# Mutations at a nanobody interface with a Streptomyces anti-sigma factor antagonist

An arginine on a helix of the target, an anti-sigma factor antagonist from an unclassified Streptomyces, marked the binding site, alongside a β-strand and a histidine-bearing loop. The binder was a 119-residue nanobody, numbered sequentially along its chain rather than by an antibody scheme. All structures and binding effects described here were computed, and none was measured.

Target sequence: MANGWTVVEANEEIDIVSAPLVHAAVIRRLAEDHRHFVLDLCSTHFLDSMGLGMIVAVTKRIKTRQGSLRIACSDERLLRVFFLGGLRHIYSFHDSVEQAIAQPPSEEGLAGWPGRRN

Starting nanobody: QVQLVESGGGLVQPGGSLRLSCAASGSNFFNIKMGWYRQAPGEQRESVASMNPNGTTTYADSVKGRFTISRDNAKNTVALQMNSLKPEDTAVYYCHAKEKYNGVRMIYWGQGTQVTVSS

Computed backbone of the complex, before any changes:
């Protein structure tokens, strides 16, 4: 299995226009046996319900393939979107991509995802 | 499919040489910026050398003159020739690539290969 990181750099806004593009990029790489992803939100200033739905959708697909997903984001407003949506314990959140990739990938990155005991 | 596999690491005496290789599988090798990073225990991962698609190279000051990055388009590989190795060069070396896919920036990291320089 590939053990390297695939970093997906999101746009400044994740909305109805850009969310499908990020989704397609992740799904394509999953089909190509990539398993370990970082979603880089460090330049993102806006995340709506379409964007959050996209993140949940790719998480389901990654989990099906025994992969992992870490979130790079330090903007407290965006973090609150995840927290209020009940997703605080699903992802590991990192202040930067550099911090997110500092440790090797592991299945424990989605340990809080519903349907997985640990 | 863009996957990066490093090879060529190992144990070497100070003053010795090693050649690292990174095989990139995938369709867009020629339009990808590629390079090498390294990380010693307890330290941040740092850039060592990179090559833009147009062939322009950049090196960290600490390795300039000792390390050479090269690209073999026929084999879809990027290599790092490391000469005059010092104990301070001991680290895990990672192959790194950047591309754009349908307007989305993608960054890929290899698994890493250990380089140990000890007297």

At the start, the binder's CDR3 ran along the target strand, with Arg105, Ile107 and framework Trp109 making backbone hydrogen bonds to target Glu9, Val7 and Trp5, respectively. Binder Tyr101 and Val104 rested on the helix, while Glu99 and Tyr108 engaged the arginine, target Arg29. Each round mutated the running best and was compared with it; mutations were carried forward only where stated.

## The strand pairing and its flanks

Round 1 introduced M106V/I107R, and the modelled interaction got weaker. Binder Met106 had packed against target Val8, whereas the shorter valine only grazed target Thr6, Val7 and Ala25. Arg107 preserved the contacts with target Val7 and added a salt bridge to target Asp40. The lost packing may have outweighed this new charge pair.

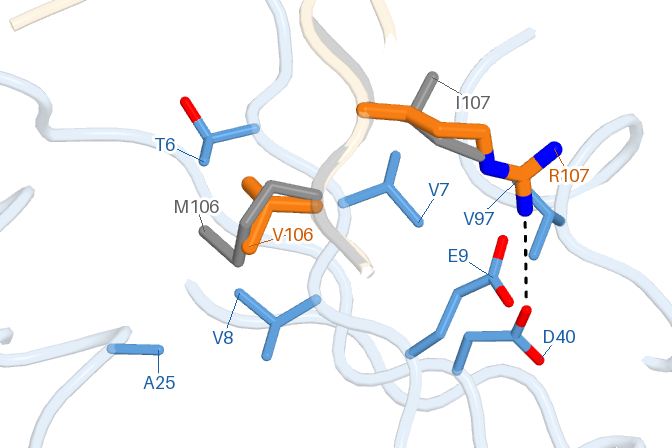
M106V/I107R near target Val7, Val8 and Asp40, with old side chains gray, new ones orange and target residues blue. Here and below, any dashes link polar atoms that lie close in one sampled model; the text goes by what most predictions agree on, which may be fewer bonds.

In round 2, G103N/I107L/Y108F scored far below the running best. No reliable binding pose emerged. Binder Tyr108 had packed on target Thr6 and His34 and hydrogen-bonded to target Arg29, and phenylalanine lacks the hydroxyl for such a bond. Replacing the flexible Gly103 or the strand-favoring Ile107 could also have contributed.

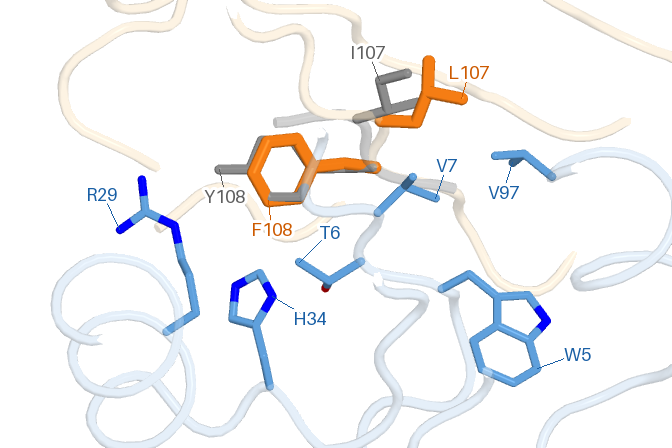
I107L/Y108F laid onto the earlier pose, near target Thr6, Val7, Arg29 and His34.

K33E/V104I, in round 3, left predicted affinity about the same and was not retained. Binder position 33, in CDR1, had no lasting target contact with either charge. Ile104 added target Val22 to the Leu21 and Ala25 that valine had touched, so this nonpolar helix patch apparently had room for another carbon.

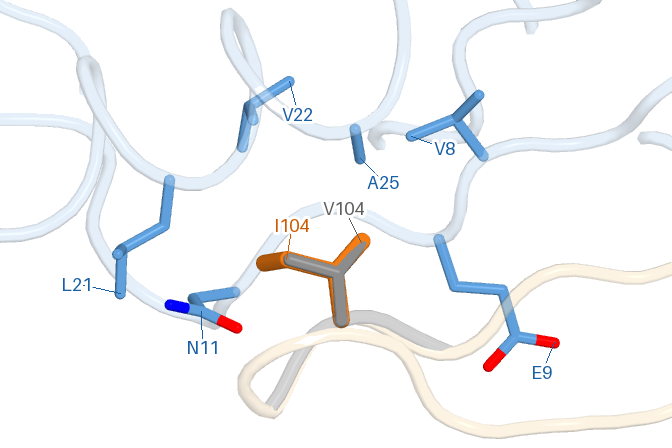
V104I beside target Leu21, Val22 and Ala25.

Round 4 tested M106Q alone, which was predicted to be highly damaging. The binder could no longer be placed with confidence. Glutamine is about as long as methionine but ends in a polar amide, which probably made a poor neighbor for target Val8 in the nonpolar space between strand and helix.

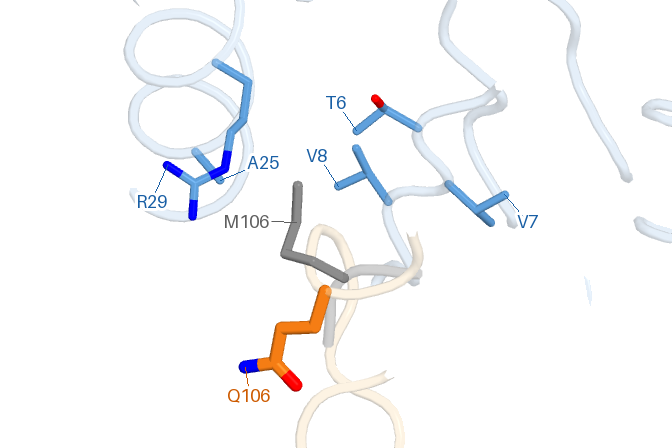
M106Q laid onto the earlier pose, near target Val8, Ala25 and Arg29.

The round 5 variant, E99Q/R105K/Y108D, was far inferior by the score. Its pose was uncertain. Gln99 removed the binder charge that had paired with target Arg29, and Asp108 removed the ring from target Thr6 and His34. Lys105 kept a positive charge for target Glu9, but the three effects could not be separated.

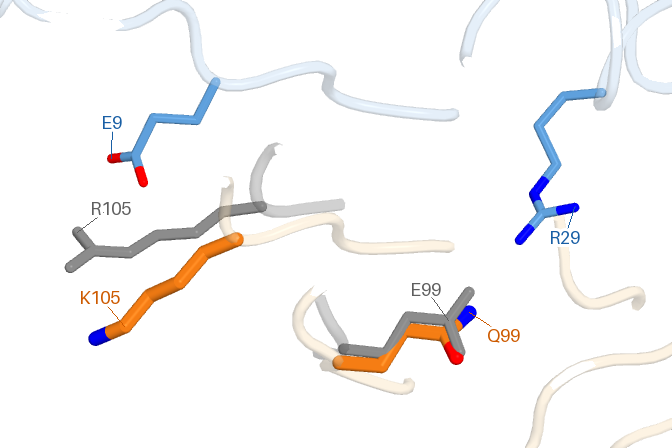
E99Q/R105K laid onto the earlier pose, with target Glu9 and Arg29.

With V104L/R105N/I107F in round 6, predicted affinity was much lower. The model settled on no dependable complex. Asn105 could not reproduce the binder's salt bridge to target Glu9, while Leu104 and Phe107 changed the shapes presented to target Leu21 and Val7. Any of these might have disturbed the strand pairing.

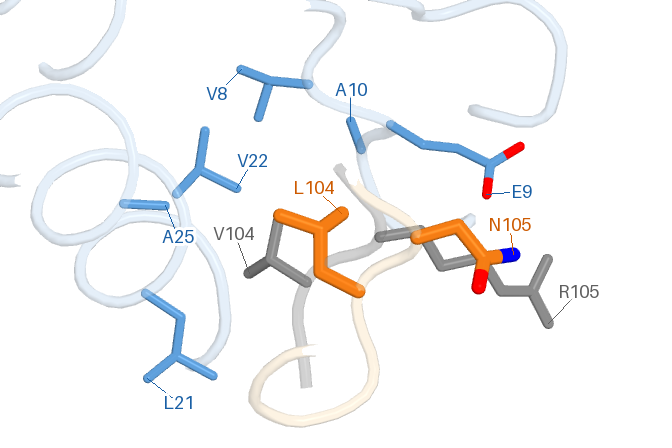
V104L/R105N laid onto the earlier pose, near target Glu9, Leu21 and Ala25.

## The surface around target Thr6, Arg29 and His34

Round 7 made the single mutation Y108L, and the modelled interaction became much weaker. No convincing pose remained. Leucine is hydrophobic but offers neither a flat ring for target Thr6 and His34 nor a polar group for target Arg29, suggesting that hydrophobicity alone was insufficient here.

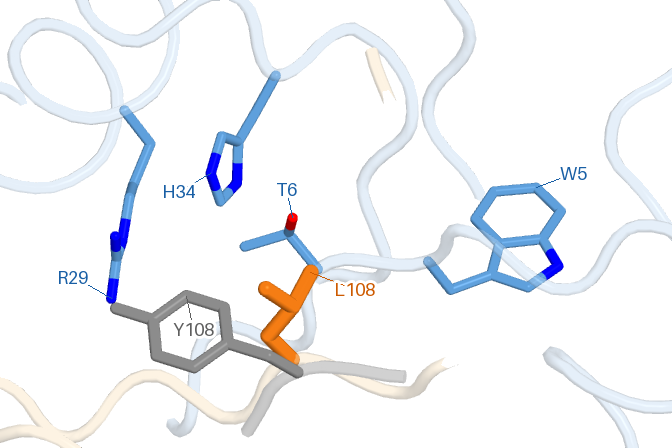
Y108L among target Trp5, Thr6, Arg29 and His34.

N102I/G103A/Y108N followed in round 8 and scored far below the running best. Its placement on the target was unresolved. Binder Asn102 and Gly103 had only brushed target Leu21 and Asn11, respectively, so the tyrosine ring was the largest direct contact removed. An altered CDR3 turn was also possible.

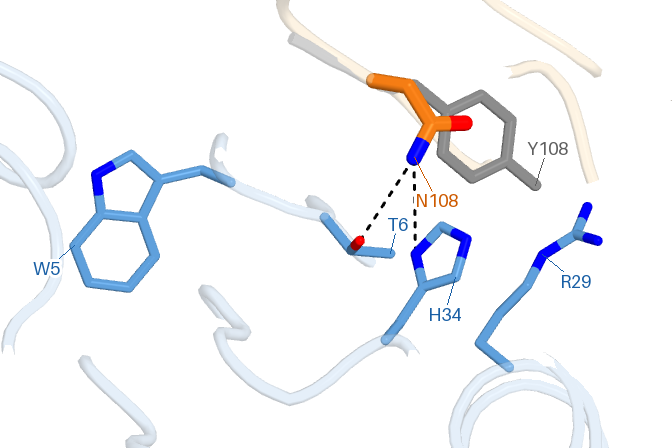
Y108N near target Thr6, Arg29 and His34.

## CDR3 across the strand and helix

Round 9 combined R105K/I107R, which was predicted to be advantageous and became the running best. Both binder positions kept their backbone hydrogen bonds and packing, 105 with target Glu9 and 107 with target Val7. The salt bridge to Glu9 disappeared, and the one to target Asp40 seen in round 1 did not form. The contacts therefore did not explain the gain, although Arg107 was evidently compatible with the strand pairing.

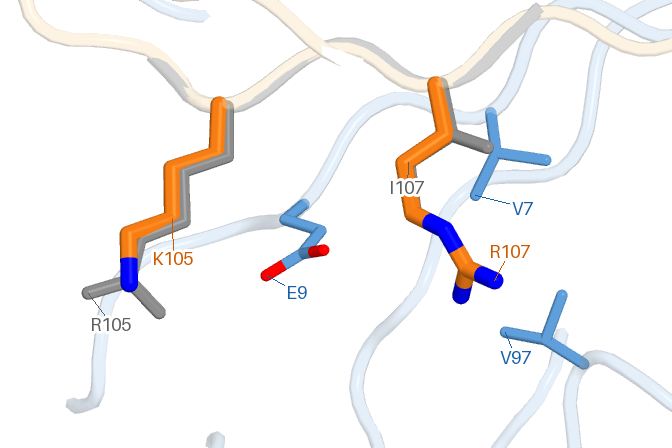
R105K/I107R beside target Val7, Glu9 and Val97.

In round 10, N102Q/Y108M was inferior by the score. Binder Gln102 lost the marginal contact with target Leu21. Met108 packed only on target Thr6, giving up the tyrosine's packing on target Arg29 and His34 and its hydrogen bond to Arg29. A new salt bridge from binder Glu99 to target Arg28 apparently did not compensate for this reduced coverage.

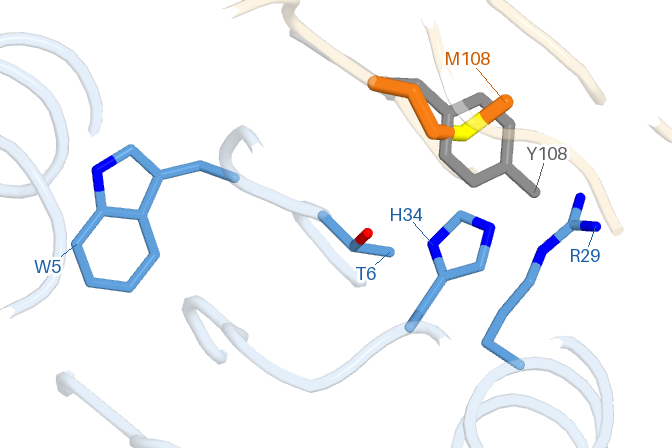
Y108M near target Thr6, Arg29 and His34.

For Y101W/V104I/M106I, in round 11, predicted affinity was higher, and all three mutations entered the running best. Binder Trp101 spread over target Ala24 and Arg29 as well as the Ala25 and Arg28 that tyrosine had covered. Ile104 touched target Leu21 but no longer Ala25, and Ile106 packed on target Arg29 in place of Val8 and Ala25. A broad indole suits a helix face of alanines and long arginine stems, but no mutation was isolated as the cause.

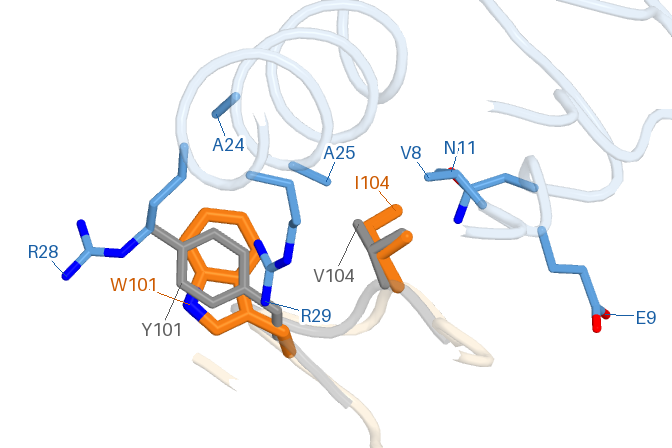
Y101W/V104I near target Ala24, Ala25, Arg28 and Arg29.

Round 12 introduced E99S/Y108R, and the modelled interaction weakened sharply. No trustworthy pose was obtained. The binder lost both the carboxylate and the ring that had engaged target Arg29, and gained a positive charge near that arginine, which was plausibly repulsive.

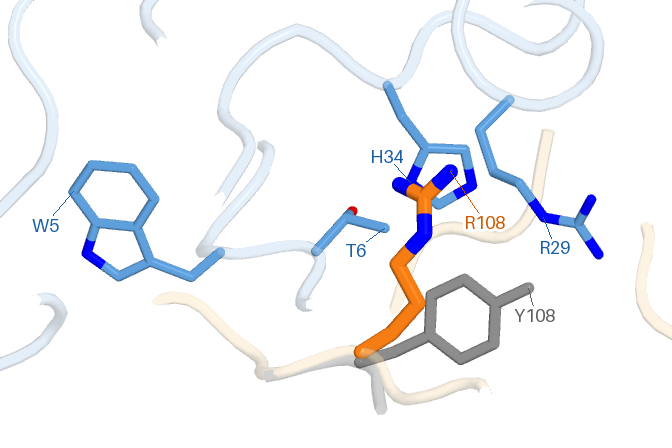
Y108R laid onto the earlier pose, near target Thr6, Arg29 and His34.

G103W/I104G/K105R, the round 13 combination, was predicted to be severely damaging. The binding mode was undetermined. Binder Gly104 had no side chain to pack on target Leu21, and Trp103 put bulk where glycine had made no consistent contact. Arg105 restored the starting residue opposite target Glu9, making the other two mutations likelier causes.

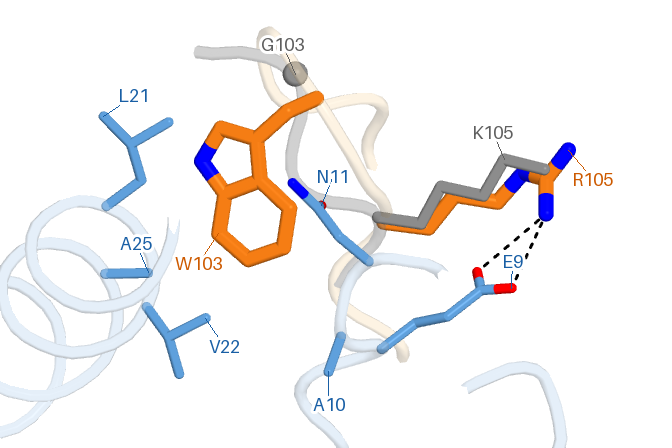
G103W/K105R near target Glu9, Asn11 and Leu21.

Round 14 paired K105N/I106W and scored far below the running best. The model gave no firm placement. Asn105 shortened and neutralized the binder side chain lying against target Glu9. Tryptophan may also have been too large for the space where Ile106 had packed on target Arg29.

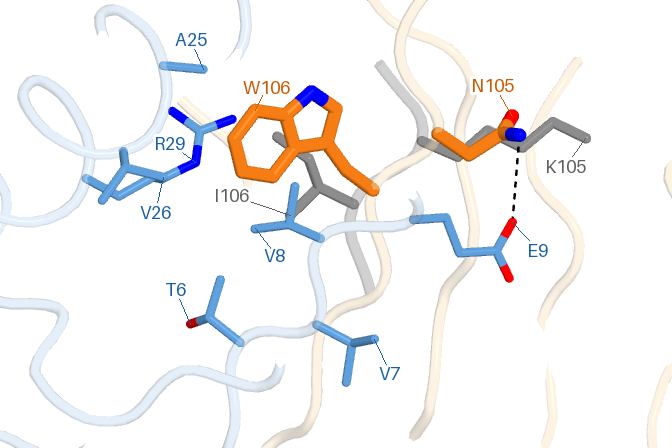
K105N/I106W near target Val8, Glu9, Ala25 and Arg29.

## The target's arginines and neighboring positions

E99W alone, in round 15, gave much lower predicted affinity. A credible pose was again lacking. The mutation exchanged the binder's salt bridge to target Arg29 for a bulky neutral ring. Either lost charge or crowding could have been responsible, but lost charge was also common to the glutamine and serine variants.

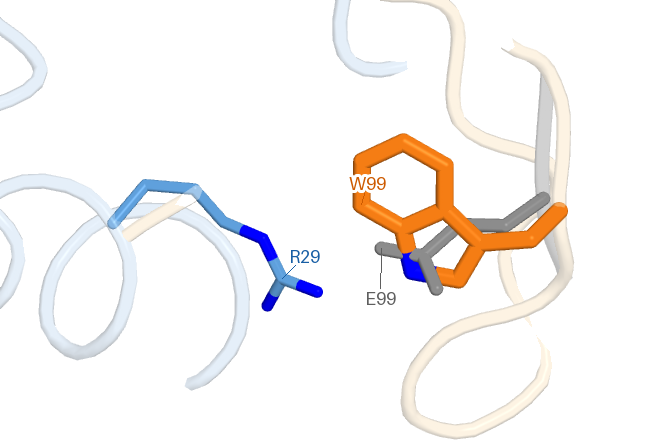
E99W laid onto the earlier pose, beside target Arg29.

In round 16, N102R/I104G/Y108D was far inferior by the score. No pose could be assigned reliably. Alongside the new charge at binder position 102, Gly104 removed packing on target Leu21 and Asp108 removed the ring from target Thr6 and His34. As in round 5, an acid near target Arg29 did not appear to substitute for that ring.

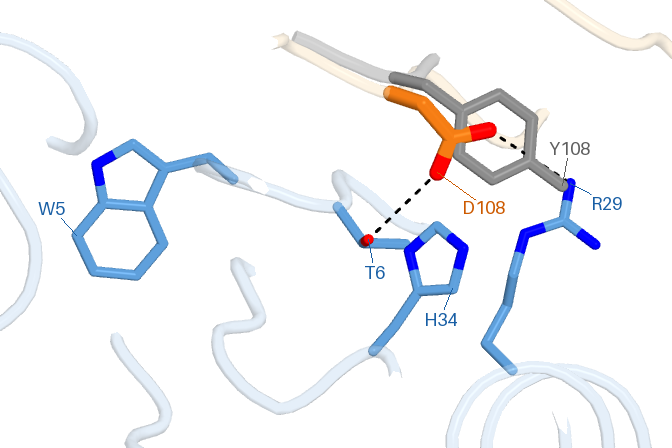
Y108D near target Thr6, Arg29 and His34.

Round 17 tested Y108N alone, and the modelled interaction was much weaker. Binder Asn108 hydrogen-bonded to target Thr6 and His34 but lost the tyrosine's packing on them and its bond to target Arg29. Binder Trp101 also lost contact with Arg29, while Ile104 regained target Ala25. Small polar contacts seemed a poor exchange for aromatic surface.

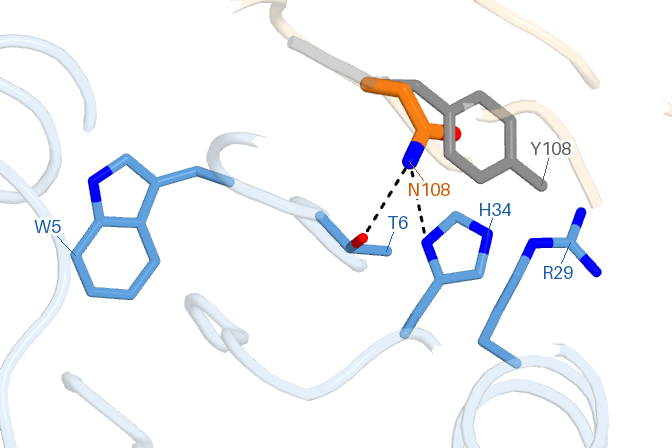
Y108N among target Trp5, Thr6, Arg29 and His34.

The round 18 mutation, Y108W, scored above the running best and replaced it. Binder Trp108 packed on target Thr6, Arg29 and His34 without the tyrosine's hydrogen bond, which suggested that a large ring could make up for that bond. Elsewhere, binder Ser27 gained hydrogen bonds to target Glu32, and Glu99 gained a salt bridge to target Arg28. Binder Gln1 lost its packing on Glu32, Val2 its backbone bond to His34, and Trp101 its packing on Arg29.

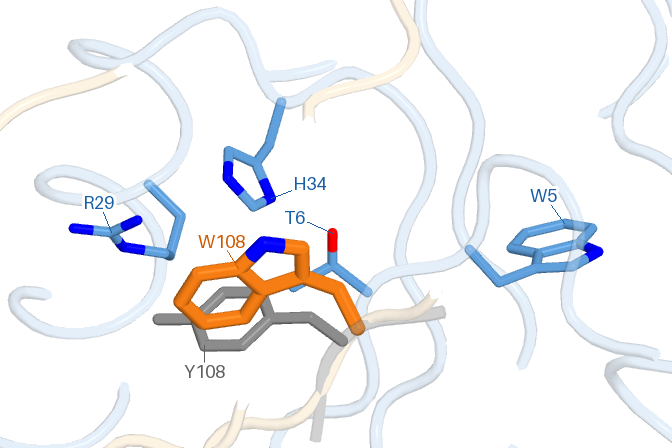
Y108W among target Trp5, Thr6, Arg29 and His34.

N102R, in round 19, was predicted to be tolerated, with essentially no change, and was not retained. Binder Arg102 packed on target Leu21, which asparagine had only skimmed, while binder Gln3 lost its hydrogen bond to the backbone of target Glu32. The added contact at this peripheral position brought no evident benefit.

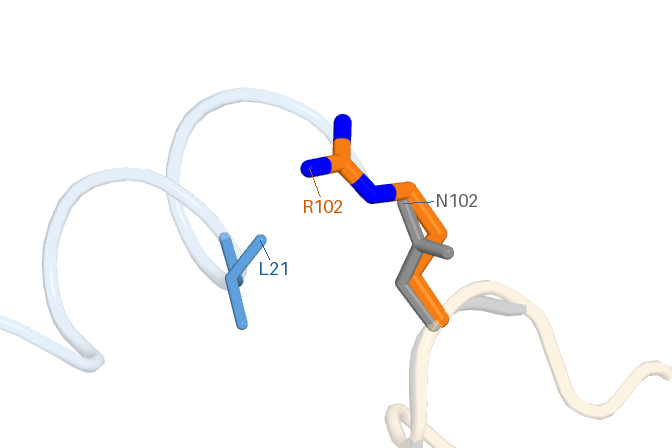
N102R beside target Leu21.

## The resulting interface

The best design overall was that of round 18, carrying Y101W/V104I/R105K/M106I/I107R/Y108W. It scored far above the starting nanobody, and its predicted interface was moderately confident.

Final nanobody: QVQLVESGGGLVQPGGSLRLSCAASGSNFFNIKMGWYRQAPGEQRESVASMNPNGTTTYADSVKGRFTISRDNAKNTVALQMNSLKPEDTAVYYCHAKEKWNGIKIRWWGQGTQVTVSS

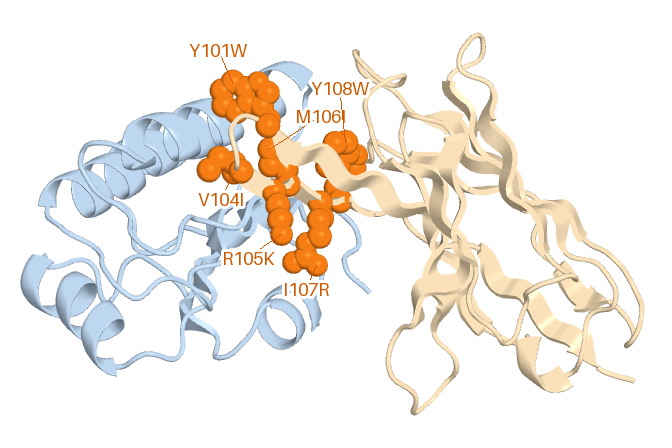
The whole final complex, with the target pale blue, the binder pale orange and side chains that differ from the start as orange spheres.

The predictions favored a CDR3 that paired with the target strand while surrounding target Arg29. Binder position 108 was best served by a large aromatic ring spanning target Thr6, Arg29 and His34, with tryptophan preferred to tyrosine. Position 99 favored keeping glutamate, which paired with target Arg28 and Arg29 in the final model.

On the helix, the favored combination placed binder Trp101 over target Ala24, Ala25 and Arg28, Ile104 on target Leu21, Val22 and Ala25, and the medium-sized, nonpolar Ile106 against Arg29. Along the strand, binder Lys105 and Arg107 made backbone hydrogen bonds to target Glu9 and Val7, with no salt bridge needed from either side chain.

The clearest changes to avoid, each predicted to be highly damaging alone, were leucine or asparagine at binder position 108, glutamine at 106 and tryptophan at 99. Replacing Gly103, or placing glycine at 104, asparagine at 105 or tryptophan at 106, also accompanied much lower predicted affinity, but only in combination with other mutations.